The target is an ANTAR domain-containing protein from Nocardioidaceae, possibly a single domain of it: MERDEEQDEHRAQLDRLRFVQAVAEHATQVVALITRARSVDEAVVTVARLLDVDEVTVMSGLAQFNLLALTRPATERRAALLAEPS

The starting antibody Fv, with heavy (H:) and light (L:) chains each numbered sequentially: VH: EVQLVESGGGLVQPGGSLRLSCAASGFTLGSYNMNWVRQAPGKGLEWVANILRDTGNTYYVDSVRGRFTISRDNAKNSLYLQMNSLRAEDTAVYYCARNRPYPFSGSSPGAAYWGQGTLVTVSS VL: DIQMTQSPSTLSASVGDRVTITCRASQSVYDVLAWYQQKPRKAPKLLIYKATSLQSGVPSRFSGSGSGTEFTLTISSLQPDDFATYYCQQLLYGPLTFGGGTKVEIK

Computed backbone of the complex, before any changes:
Amino acid sequence: MERDEEQDEHRAQLDRLRFVQAVAEHATQVVALITRARSVDEAVVTVARLLDVDEVTVMSGLAQFNLLALTRPATERRAALLAEPS
Amino acid sequence: EVQLVESGGGLVQPGGSLRLSCAASGFTLGSYNMNWVRQAPGKGLEWVANILRDTGNTYYVDSVRGRFTISRDNAKNSLYLQMNSLRAEDTAVYYCARNRPYPFSGSSPGAAYWGQGTLVTVSS
Amino acid sequence: DIQMTQSPSTLSASVGDRVTITCRASQSVYDVLAWYQQKPRKAPKLLIYKATSLQSGVPSRFSGSGSGTEFTLTISSLQPDDFATYYCQQLLYGPLTFGGGTKVEIK
């Protein structure tokens, strides 16, 4: 049904925002793990453990990650959006 | 209530095989990262293996890689550890353990729920 | 592999004492560390996750601190129920190694 697809898309958008927020809260550690990783798999596994997220979430979230989303105003805006009732 | 019950331990000769089972109740096993952790008599804890909820990817300590296989059967809500080519150094109590829940992404590091353990003795 | 070194290996204390247990990692694990309590013939019980966060149902006399390579578990006023063995576990790099344990005994 169309309403089920709209709720799935909304949930996926919230999950993407939550991932970006998790990265912002650990930004220097995430970058350090990625740059020291010996493989993509090691980077994904260790970032997942640092952020308490699934490996699939890390892989999809890092694939086209916009580093400018880590600025303080962007981080504050996401925090406000994630605090709103759905 | 969350419960984990291990079974399948026993006495086995070196080179033998055992299959450990962990029956889960009070939660959907496939929704959490699951672990096997062992403890040799009088010794400390050793992480052995885990299986991830999202991918089903498995990870092992080097000493068991190629000999042990962690798996799950979501229909039976059960976790397994197939142990082949057993050695005396594998003698331990084996615990099944479930990671913490994390509200937005599933399972958080840290084993919050444990079974009672099952003893495996590898001896001639 | 990351080595986790706990100290002391054995600690004698009296009820009411402040108890401090340390855990050192051979390389940084950031805050991805847990503390467990284990009593004889029982399964471990999670006390602390993410280095400093108290697990639900754990008494507030337990606290964790540290990040990177050095971590501390503190019991502010030791109770009779707290005589046990304590383990740290790093949870960042596989294999997910435990420390060697600290046995807290009655003095």

All structures and binding effects here are inferred by computation, not observed in experiments.

## Step 1: H:D54Y

What happens when H:D54Y puts an aromatic ring in place of an acid in CDR-H2?

Prediction: Binding is essentially unchanged. H:Asp54 hydrogen-bonds to the backbone of target Glu55 and Val56, but also lies against the like-charged target Asp54. Tyrosine keeps only the packing on Val56, and H:Tyr59 loses contact with target Val45. Relief from repulsion may offset these losses. The starting sequence remains the working design.

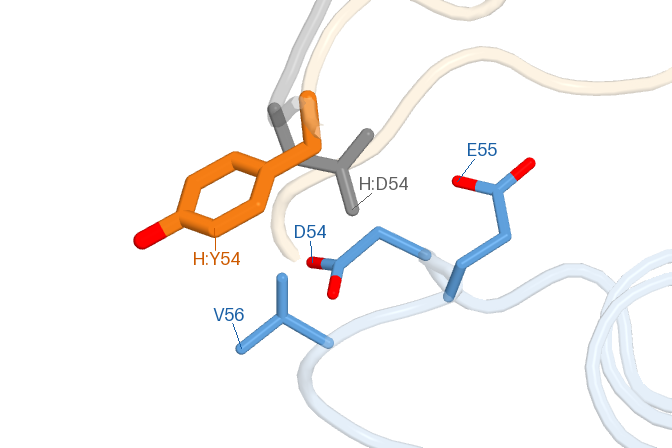
H:D54Y beside target Asp54, Glu55 and Val56, with the old side chain gray, the new one orange and the target's residues blue. Dashes in these pictures mark polar contacts in a single prediction; some don't hold up in repeat predictions, and the text doesn't count them.

## Step 2: H:N57Y

How does the same loop respond to the larger side chain of H:N57Y?

Prediction: The variant is expected to be a weaker binder. H:Asn57 only grazes target Glu55. The tyrosine variant cannot be placed reliably, so crowding is no more than a guess, and asparagine stays.

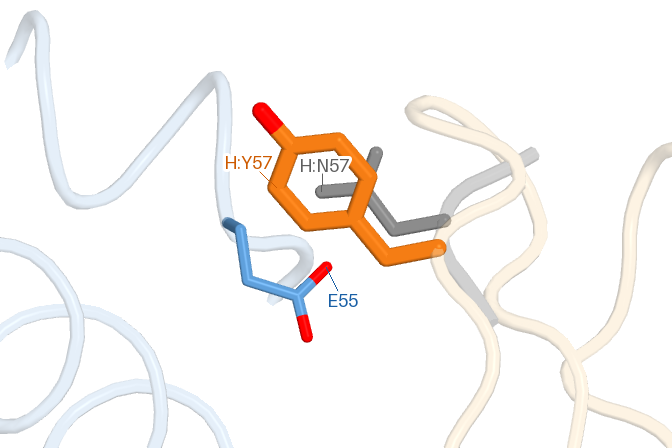
H:N57Y near target Glu55.

## Step 3: L:L96W

What does L:L96W, which adds bulk to CDR-L3, do to binding?

Prediction: Computed binding stays about level. Tryptophan rests against target Arg49, which leucine hardly reaches, and the backbone hydrogen bond to that arginine moves from L:Leu92 to L:Leu91. Aromatic rings often pair well with arginine, but this rearrangement brings no evident gain and is not kept.

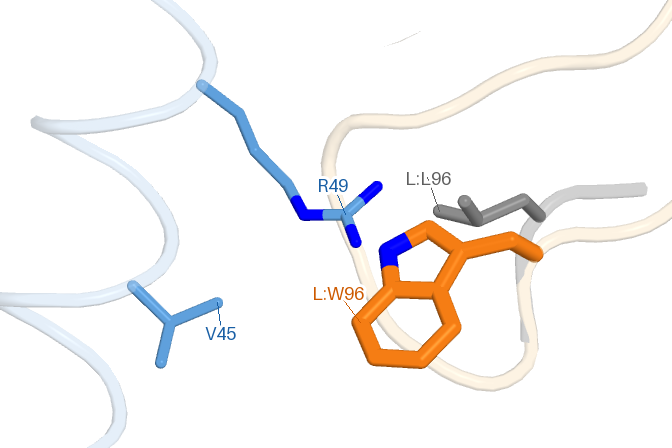
L:L96W with target Val45 and Arg49.

## Step 4: H:F104W/L:L96S

What if H:F104W/L:L96S enlarges a ring in CDR-H3 while shrinking a side chain in CDR-L3?

Prediction: The pair is computed to be neutral. H:Phe104 lies against target Arg18 and Val53, and tryptophan extends that contact to Asp15 and Phe19. Serine gives up the marginal contact of L:Leu96 with target Arg49. The effects may cancel, or both may be small. Neither mutation is adopted.

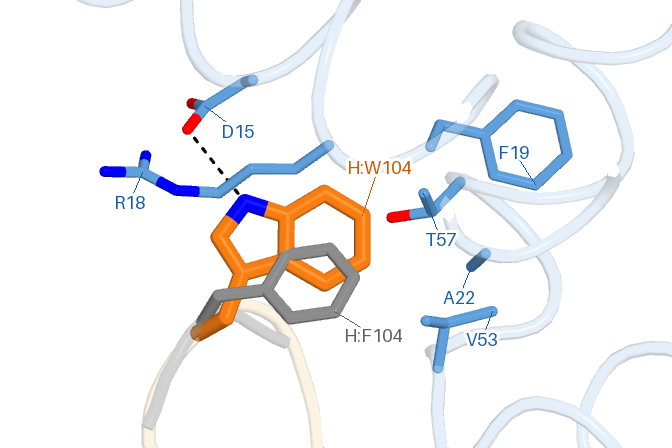
H:F104W among target Asp15, Arg18, Phe19 and Val53.

## Step 5: L:L91V

Does it matter if L:L91V shortens a hydrophobic side chain in CDR-L3?

Prediction: This variant is predicted to bind more weakly. L:Leu91 scarcely meets target Arg49, and the valine variant has no dependable pose, so the contacts leave the result unexplained. Leucine is retained, and may help by supporting its own loop.

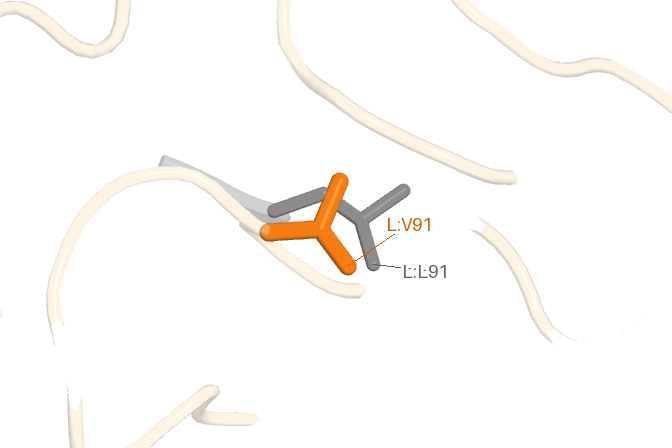
L:L91V, with no target residue close enough to be drawn.

## Step 6: L:K50Q

What follows when L:K50Q replaces a positive charge in CDR-L2 with a neutral amide?

Prediction: Predicted binding is sharply reduced. L:Lys50 donates a hydrogen bond to the backbone of target Leu50, near the acidic Asp52. Glutamine is shorter and uncharged, so it may match this site poorly, though the variant's placement is too uncertain to confirm that. Lysine stays.

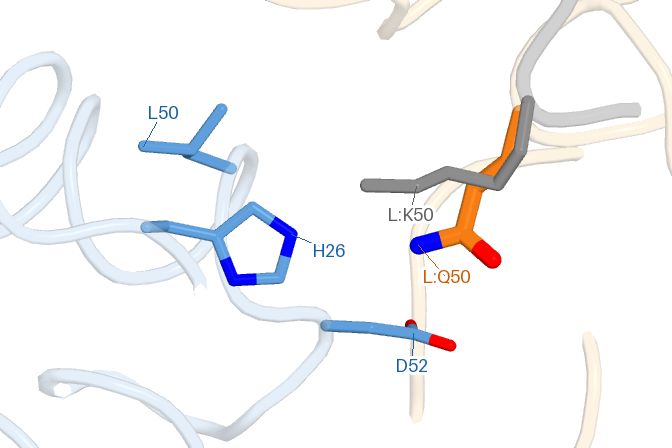
L:K50Q with target His26, Leu50 and Asp52.

## Step 7: H:L52R

How does the design fare when H:L52R swaps a hydrophobic CDR-H2 residue for a charged one?

Prediction: It is predicted to bind more tightly. Leucine merely rests on target Glu55. Arginine keeps that packing, adds a salt bridge to the same glutamate, and hydrogen-bonds to the backbone of target Val53. Pairing with the acid and the backbone apparently outweighs the nearby positive charge of target Arg49. H:L52R enters the working design.

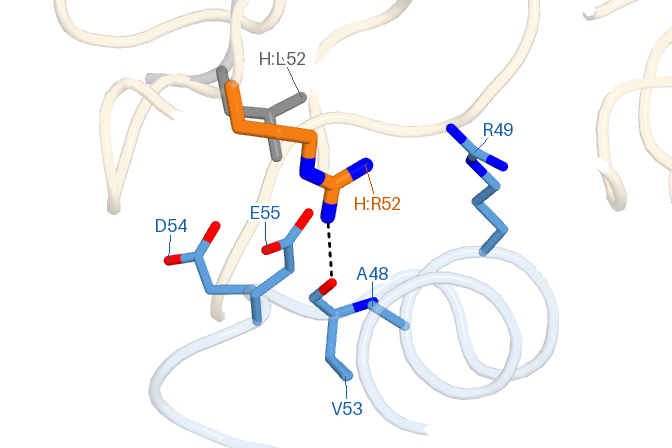
H:L52R with target Arg49, Val53, Asp54 and Glu55.

## Step 8: L:Y30F/L:Y93F

What is the effect of L:Y30F/L:Y93F, which removes a hydroxyl from both CDR-L1 and CDR-L3?

Prediction: The pair is computed to be favorable. L:Phe30 covers target Gln29, Leu33 and Leu50, just as tyrosine does. L:Phe93 keeps target Leu33 and Thr46 and also reaches Arg36, while L:Leu96 settles against target Arg49.

This helical surface is largely nonpolar, and burying a hydroxyl without a partner is costly, which may be why phenylalanine suits it. The gain cannot be assigned to either mutation alone, and both are carried forward.

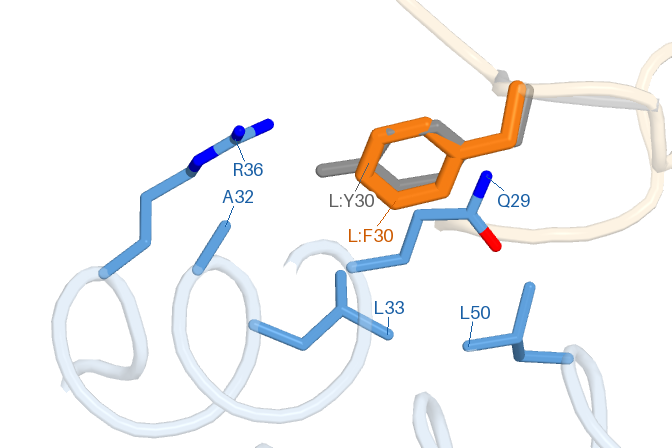
L:Y30F against target Gln29, Ala32, Leu33, Arg36 and Leu50.

## Step 9: H:R52Q/L:L92E

What comes of H:R52Q/L:L92E, which neutralizes a charge in CDR-H2 and adds an acid to CDR-L3?

Prediction: The variant is much less likely to bind, by the model. No trustworthy pose emerges, so only the earlier contacts offer clues. Glutamine cannot reproduce the salt bridge from H:Arg52 to target Glu55. Glutamate would put a charge where L:Leu92 nestles among target Leu33, Thr46 and Leu50. Either could be costly, and both are dropped.

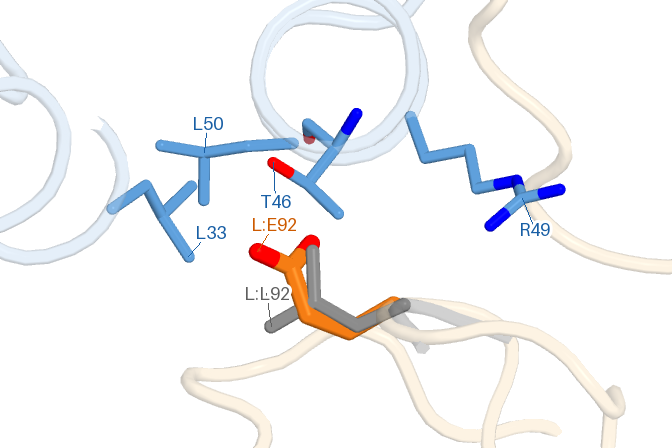
L:L92E with target Leu33, Thr46, Arg49 and Leu50, the variant laid onto the earlier design's pose.

## Step 10: H:S105Q

Does H:S105Q, which lengthens a polar side chain in CDR-H3, change anything?

Prediction: Expected binding is much the same. Serine hydrogen-bonds to the backbone of target Asp52, whereas glutamine reaches target Thr57 instead. This looks like an even exchange of partners, and the working design keeps serine.

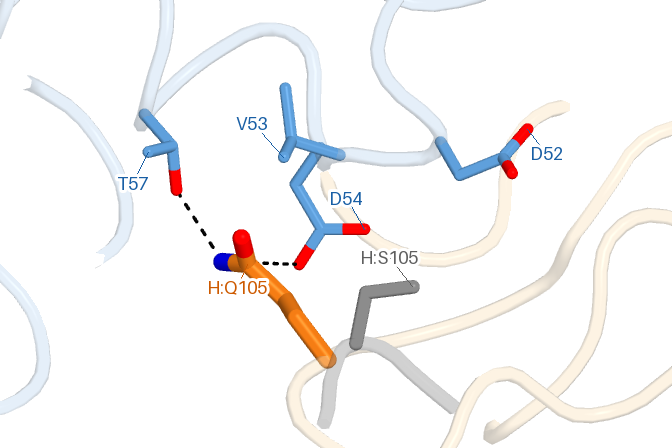
H:S105Q near target Asp52, Val53, Asp54 and Thr57.

## Step 11: H:T55F

How is the phenyl ring of H:T55F received in CDR-H2?

Prediction: The mutation is computed to be unfavorable. Threonine brushes target Glu55 and Val56, but phenylalanine finds no lasting contact. Meanwhile H:Asp54 ends up near the like-charged target Glu55. The ring may disturb the loop without offering any packing in return, and it is not adopted.

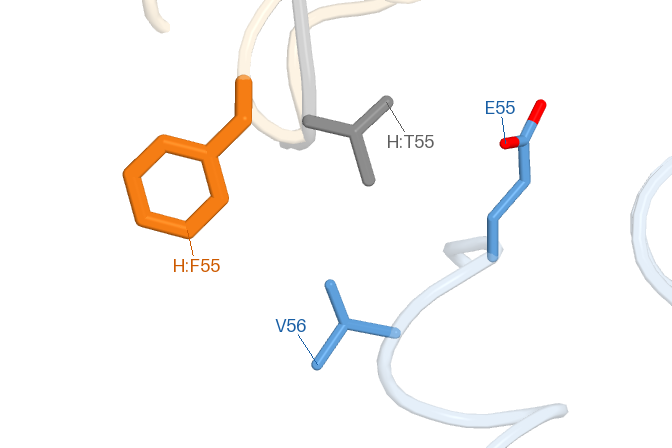
H:T55F beside target Glu55 and Val56.

## Step 12: H:D54Q

What happens if H:D54Q exchanges the CDR-H2 acid for a longer, neutral amide?

Prediction: The design is predicted to bind far more weakly. Glutamine removes the repulsion with target Asp54 and still touches that residue and Val56, but the hydrogen bonds to the backbone of Glu55 and Val56 disappear. H:Arg52 also loses its bond to the backbone of target Val53, and L:Leu96 leaves target Arg49. New packing of H:Arg53 on target Asp54 does not compensate.

In this working design, aspartate's backbone bonds seem worth more than its charge costs, and it stays.

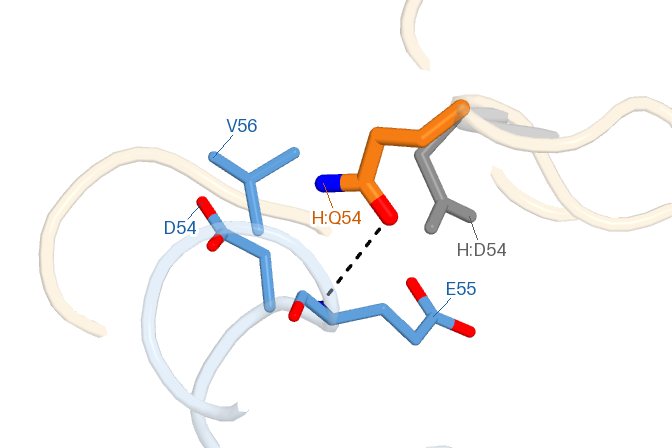
H:D54Q with target Asp54, Glu55 and Val56, the old binder laid onto the new pose.

## Step 13: H:P109Y

What does H:P109Y do by replacing a CDR-H3 proline with tyrosine?

Prediction: Predicted binding is about unchanged. Proline rests on target Asp52, while tyrosine lies against target Leu50 and hydrogen-bonds to its backbone. L:Lys50 loses its own bond to that backbone, so tyrosine may simply be taking over the role. H:Phe104 gains target Ala22, but L:Leu92 loses target Thr46. Proline is kept.

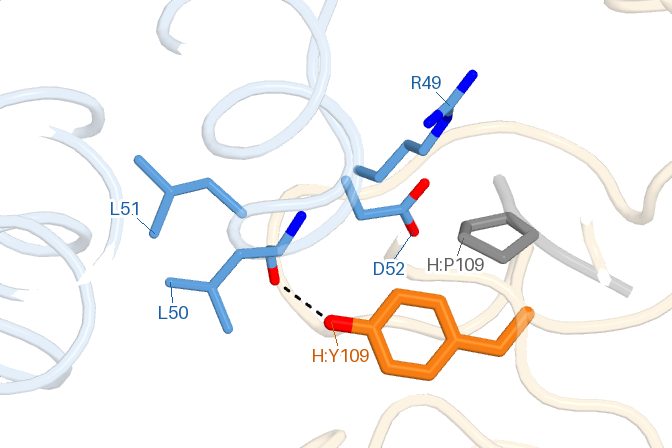
H:P109Y with target Arg49, Leu50, Leu51 and Asp52.

## Step 14: H:Y59F/L:F93L

Where does H:Y59F/L:F93L lead, taking a hydroxyl from CDR-H2 and a ring from CDR-L3?

Prediction: The result is expected to be a much weaker binder. H:Tyr59 packs against target Val45 and hydrogen-bonds to Glu55, and phenylalanine holds neither contact. H:Asn57 loses a bond it now makes to that glutamate, and H:Arg52 loses its bond to the target backbone.

L:Leu93 keeps target Thr46 and picks up Glu42, but lets go of Leu33 and Arg36. L:Leu92 loses target Leu50, though L:Val32 gains target Arg49. Both mutations remove contacts, so the blame cannot be divided, and neither is kept. Unlike the hydroxyls removed in step 8, this one has a partner on the target.

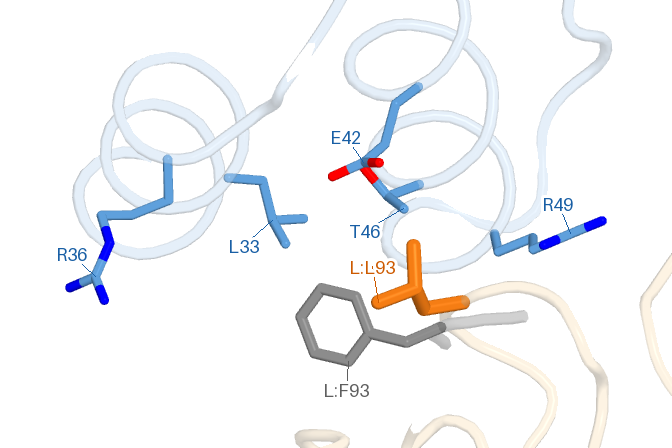
L:F93L with target Leu33, Arg36, Glu42 and Thr46.

## Step 15: H:Y59V/H:F104Y

What about H:Y59V/H:F104Y, with a smaller side chain in CDR-H2 and an added hydroxyl in CDR-H3?

Prediction: Computed binding is greatly reduced. Valine makes neither of the contacts of H:Tyr59, with target Val45 or Glu55. H:Tyr104 still meets target Arg18 but no longer Val53, and L:Leu96 comes away from target Arg49. Together with step 14, this suggests that H:Tyr59 matters, although neither step changes it alone. The working design stands.

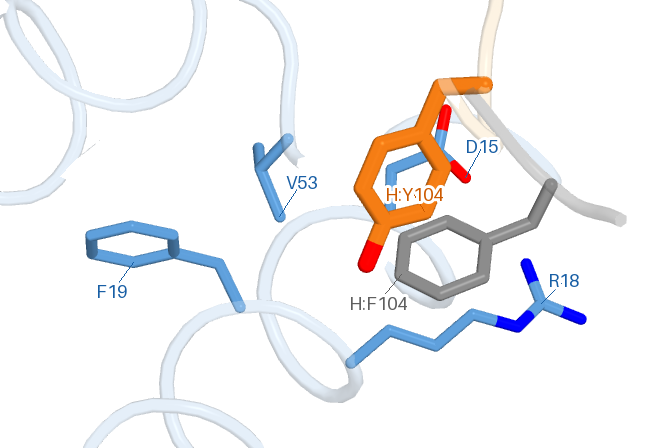
H:F104Y with target Asp15, Arg18, Phe19 and Val53.

## Step 16: H:R53Y/H:S105F

How does binding respond when H:R53Y/H:S105F brings aromatic rings into CDR-H2 and CDR-H3?

Prediction: The combination is computed to be strongly unfavorable. H:Tyr53 replaces arginine's salt bridge to target Asp54 with packing and a hydrogen bond. H:Phe105 trades serine's bond to the backbone of target Asp52 for contact with Asp15, Arg18 and Val53. H:Asp54 also loses its bond to the backbone of target Val56, while H:Arg52 moves away from target Arg49.

Since step 10 tolerates losing the serine's bond, the salt bridge is a plausible suspect, but the bulk of phenylalanine could also be responsible. Both mutations are set aside.

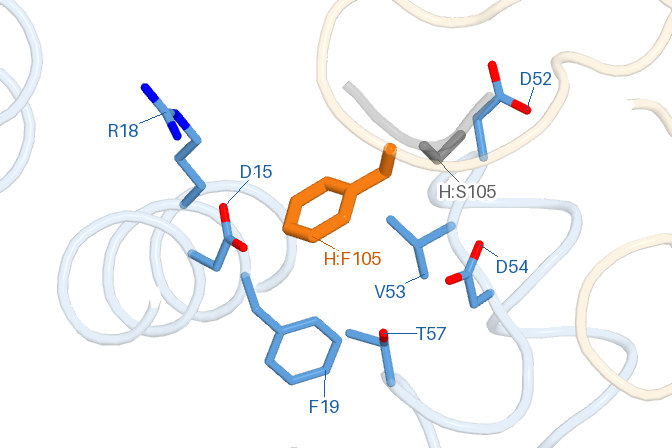
H:S105F among target Asp15, Arg18, Asp52 and Val53.

## Step 17: H:D54Y

What does H:D54Y, the mutation from step 1, do in the present working design?

Prediction: This time the variant is predicted to bind much more weakly. Tyrosine again keeps only the packing on target Val56, giving up the backbone bonds. Now, as in step 12, H:Arg52 also loses its bond to the backbone of target Val53. That arginine is absent in step 1, so aspartate may have become more valuable by helping to position it. Aspartate is retained.

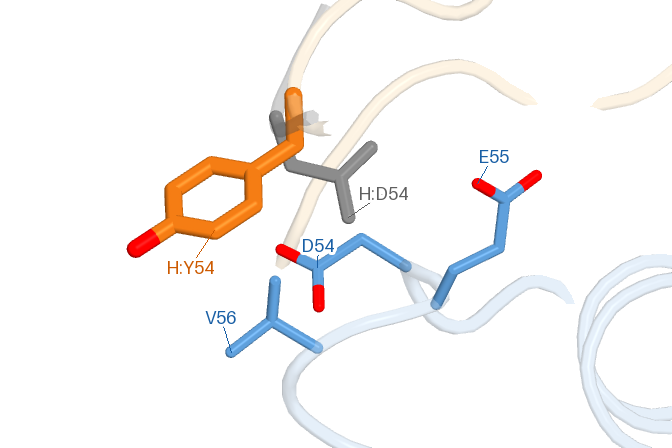
H:D54Y with target Asp54, Glu55 and Val56.

## Step 18: H:S108T/L:L91A

What results from H:S108T/L:L91A, which adds a methyl group in CDR-H3 and trims a leucine in CDR-L3?

Prediction: The variant is less likely to bind, by the model. Threonine makes fuller contact with target Asp52 than serine does, and alanine, like leucine, only skims target Arg49. These contacts do not explain the decline. It fits the supporting role suggested for L:Leu91 in step 5, though threonine may contribute. Neither mutation is kept.

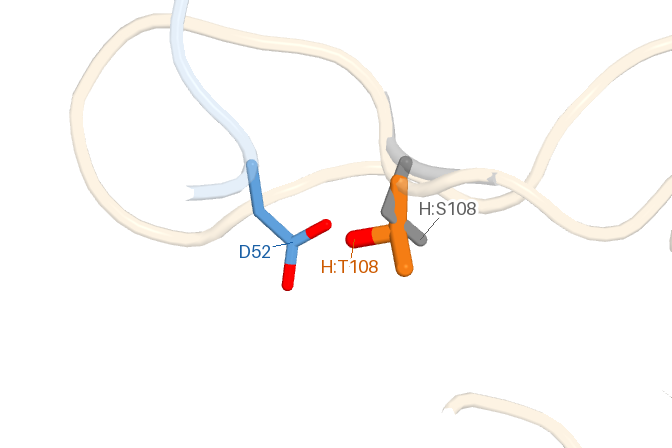
H:S108T beside target Asp52.

## The final design and the target's preferences

The best design overall carries H:L52R/L:Y30F/L:Y93F from steps 7 and 8. It is predicted to bind far more tightly than the starting antibody, and its modelled interface is moderately confident.

Its sequence is: VH: EVQLVESGGGLVQPGGSLRLSCAASGFTLGSYNMNWVRQAPGKGLEWVANIRRDTGNTYYVDSVRGRFTISRDNAKNSLYLQMNSLRAEDTAVYYCARNRPYPFSGSSPGAAYWGQGTLVTVSS VL: DIQMTQSPSTLSASVGDRVTITCRASQSVFDVLAWYQQKPRKAPKLLIYKATSLQSGVPSRFSGSGSGTEFTLTISSLQPDDFATYYCQQLLFGPLTFGGGTKVEIK

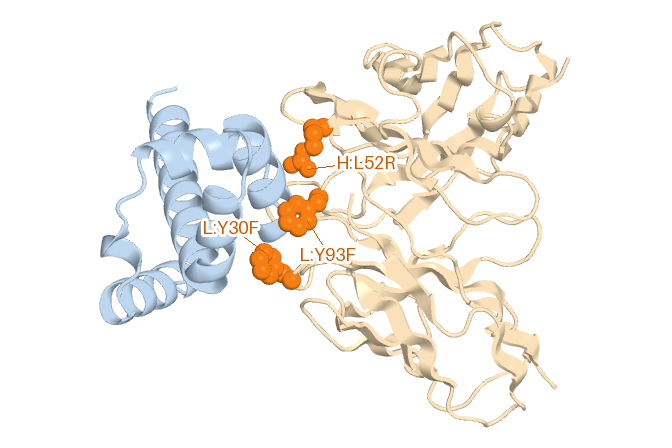
The whole final complex, with the target pale blue, the binder pale orange and the side chains that differ from the start as orange spheres.

Along the acidic stretch from target Asp52 to Glu55, which runs from a loop into a helix, the predictions favor positive charges and well-placed hydrogen bonds. L:Lys50 pairs with target Asp52, H:Arg53 with target Asp54, and H:Arg52 with target Glu55, which also accepts bonds from H:Asn57 and H:Tyr59. H:Asp54 is preferred despite its charge, apparently because it bonds to the target backbone.

On the helical surface around target Leu33, Thr46 and Leu50, the predictions favor nonpolar side chains: L:Phe30, L:Leu92 and L:Phe93. H:Phe104 provides further aromatic packing on target Arg18 and Val53, and leucine is preferred at L:91 although it makes little contact.

The predictions argue against removing the positive charges or partnered polar groups, placing large rings at H:55 or H:57, and probably putting an acid into the nonpolar patch. Larger side chains tried singly at L:96, H:105 and H:109 rearrange contacts without improving expected binding.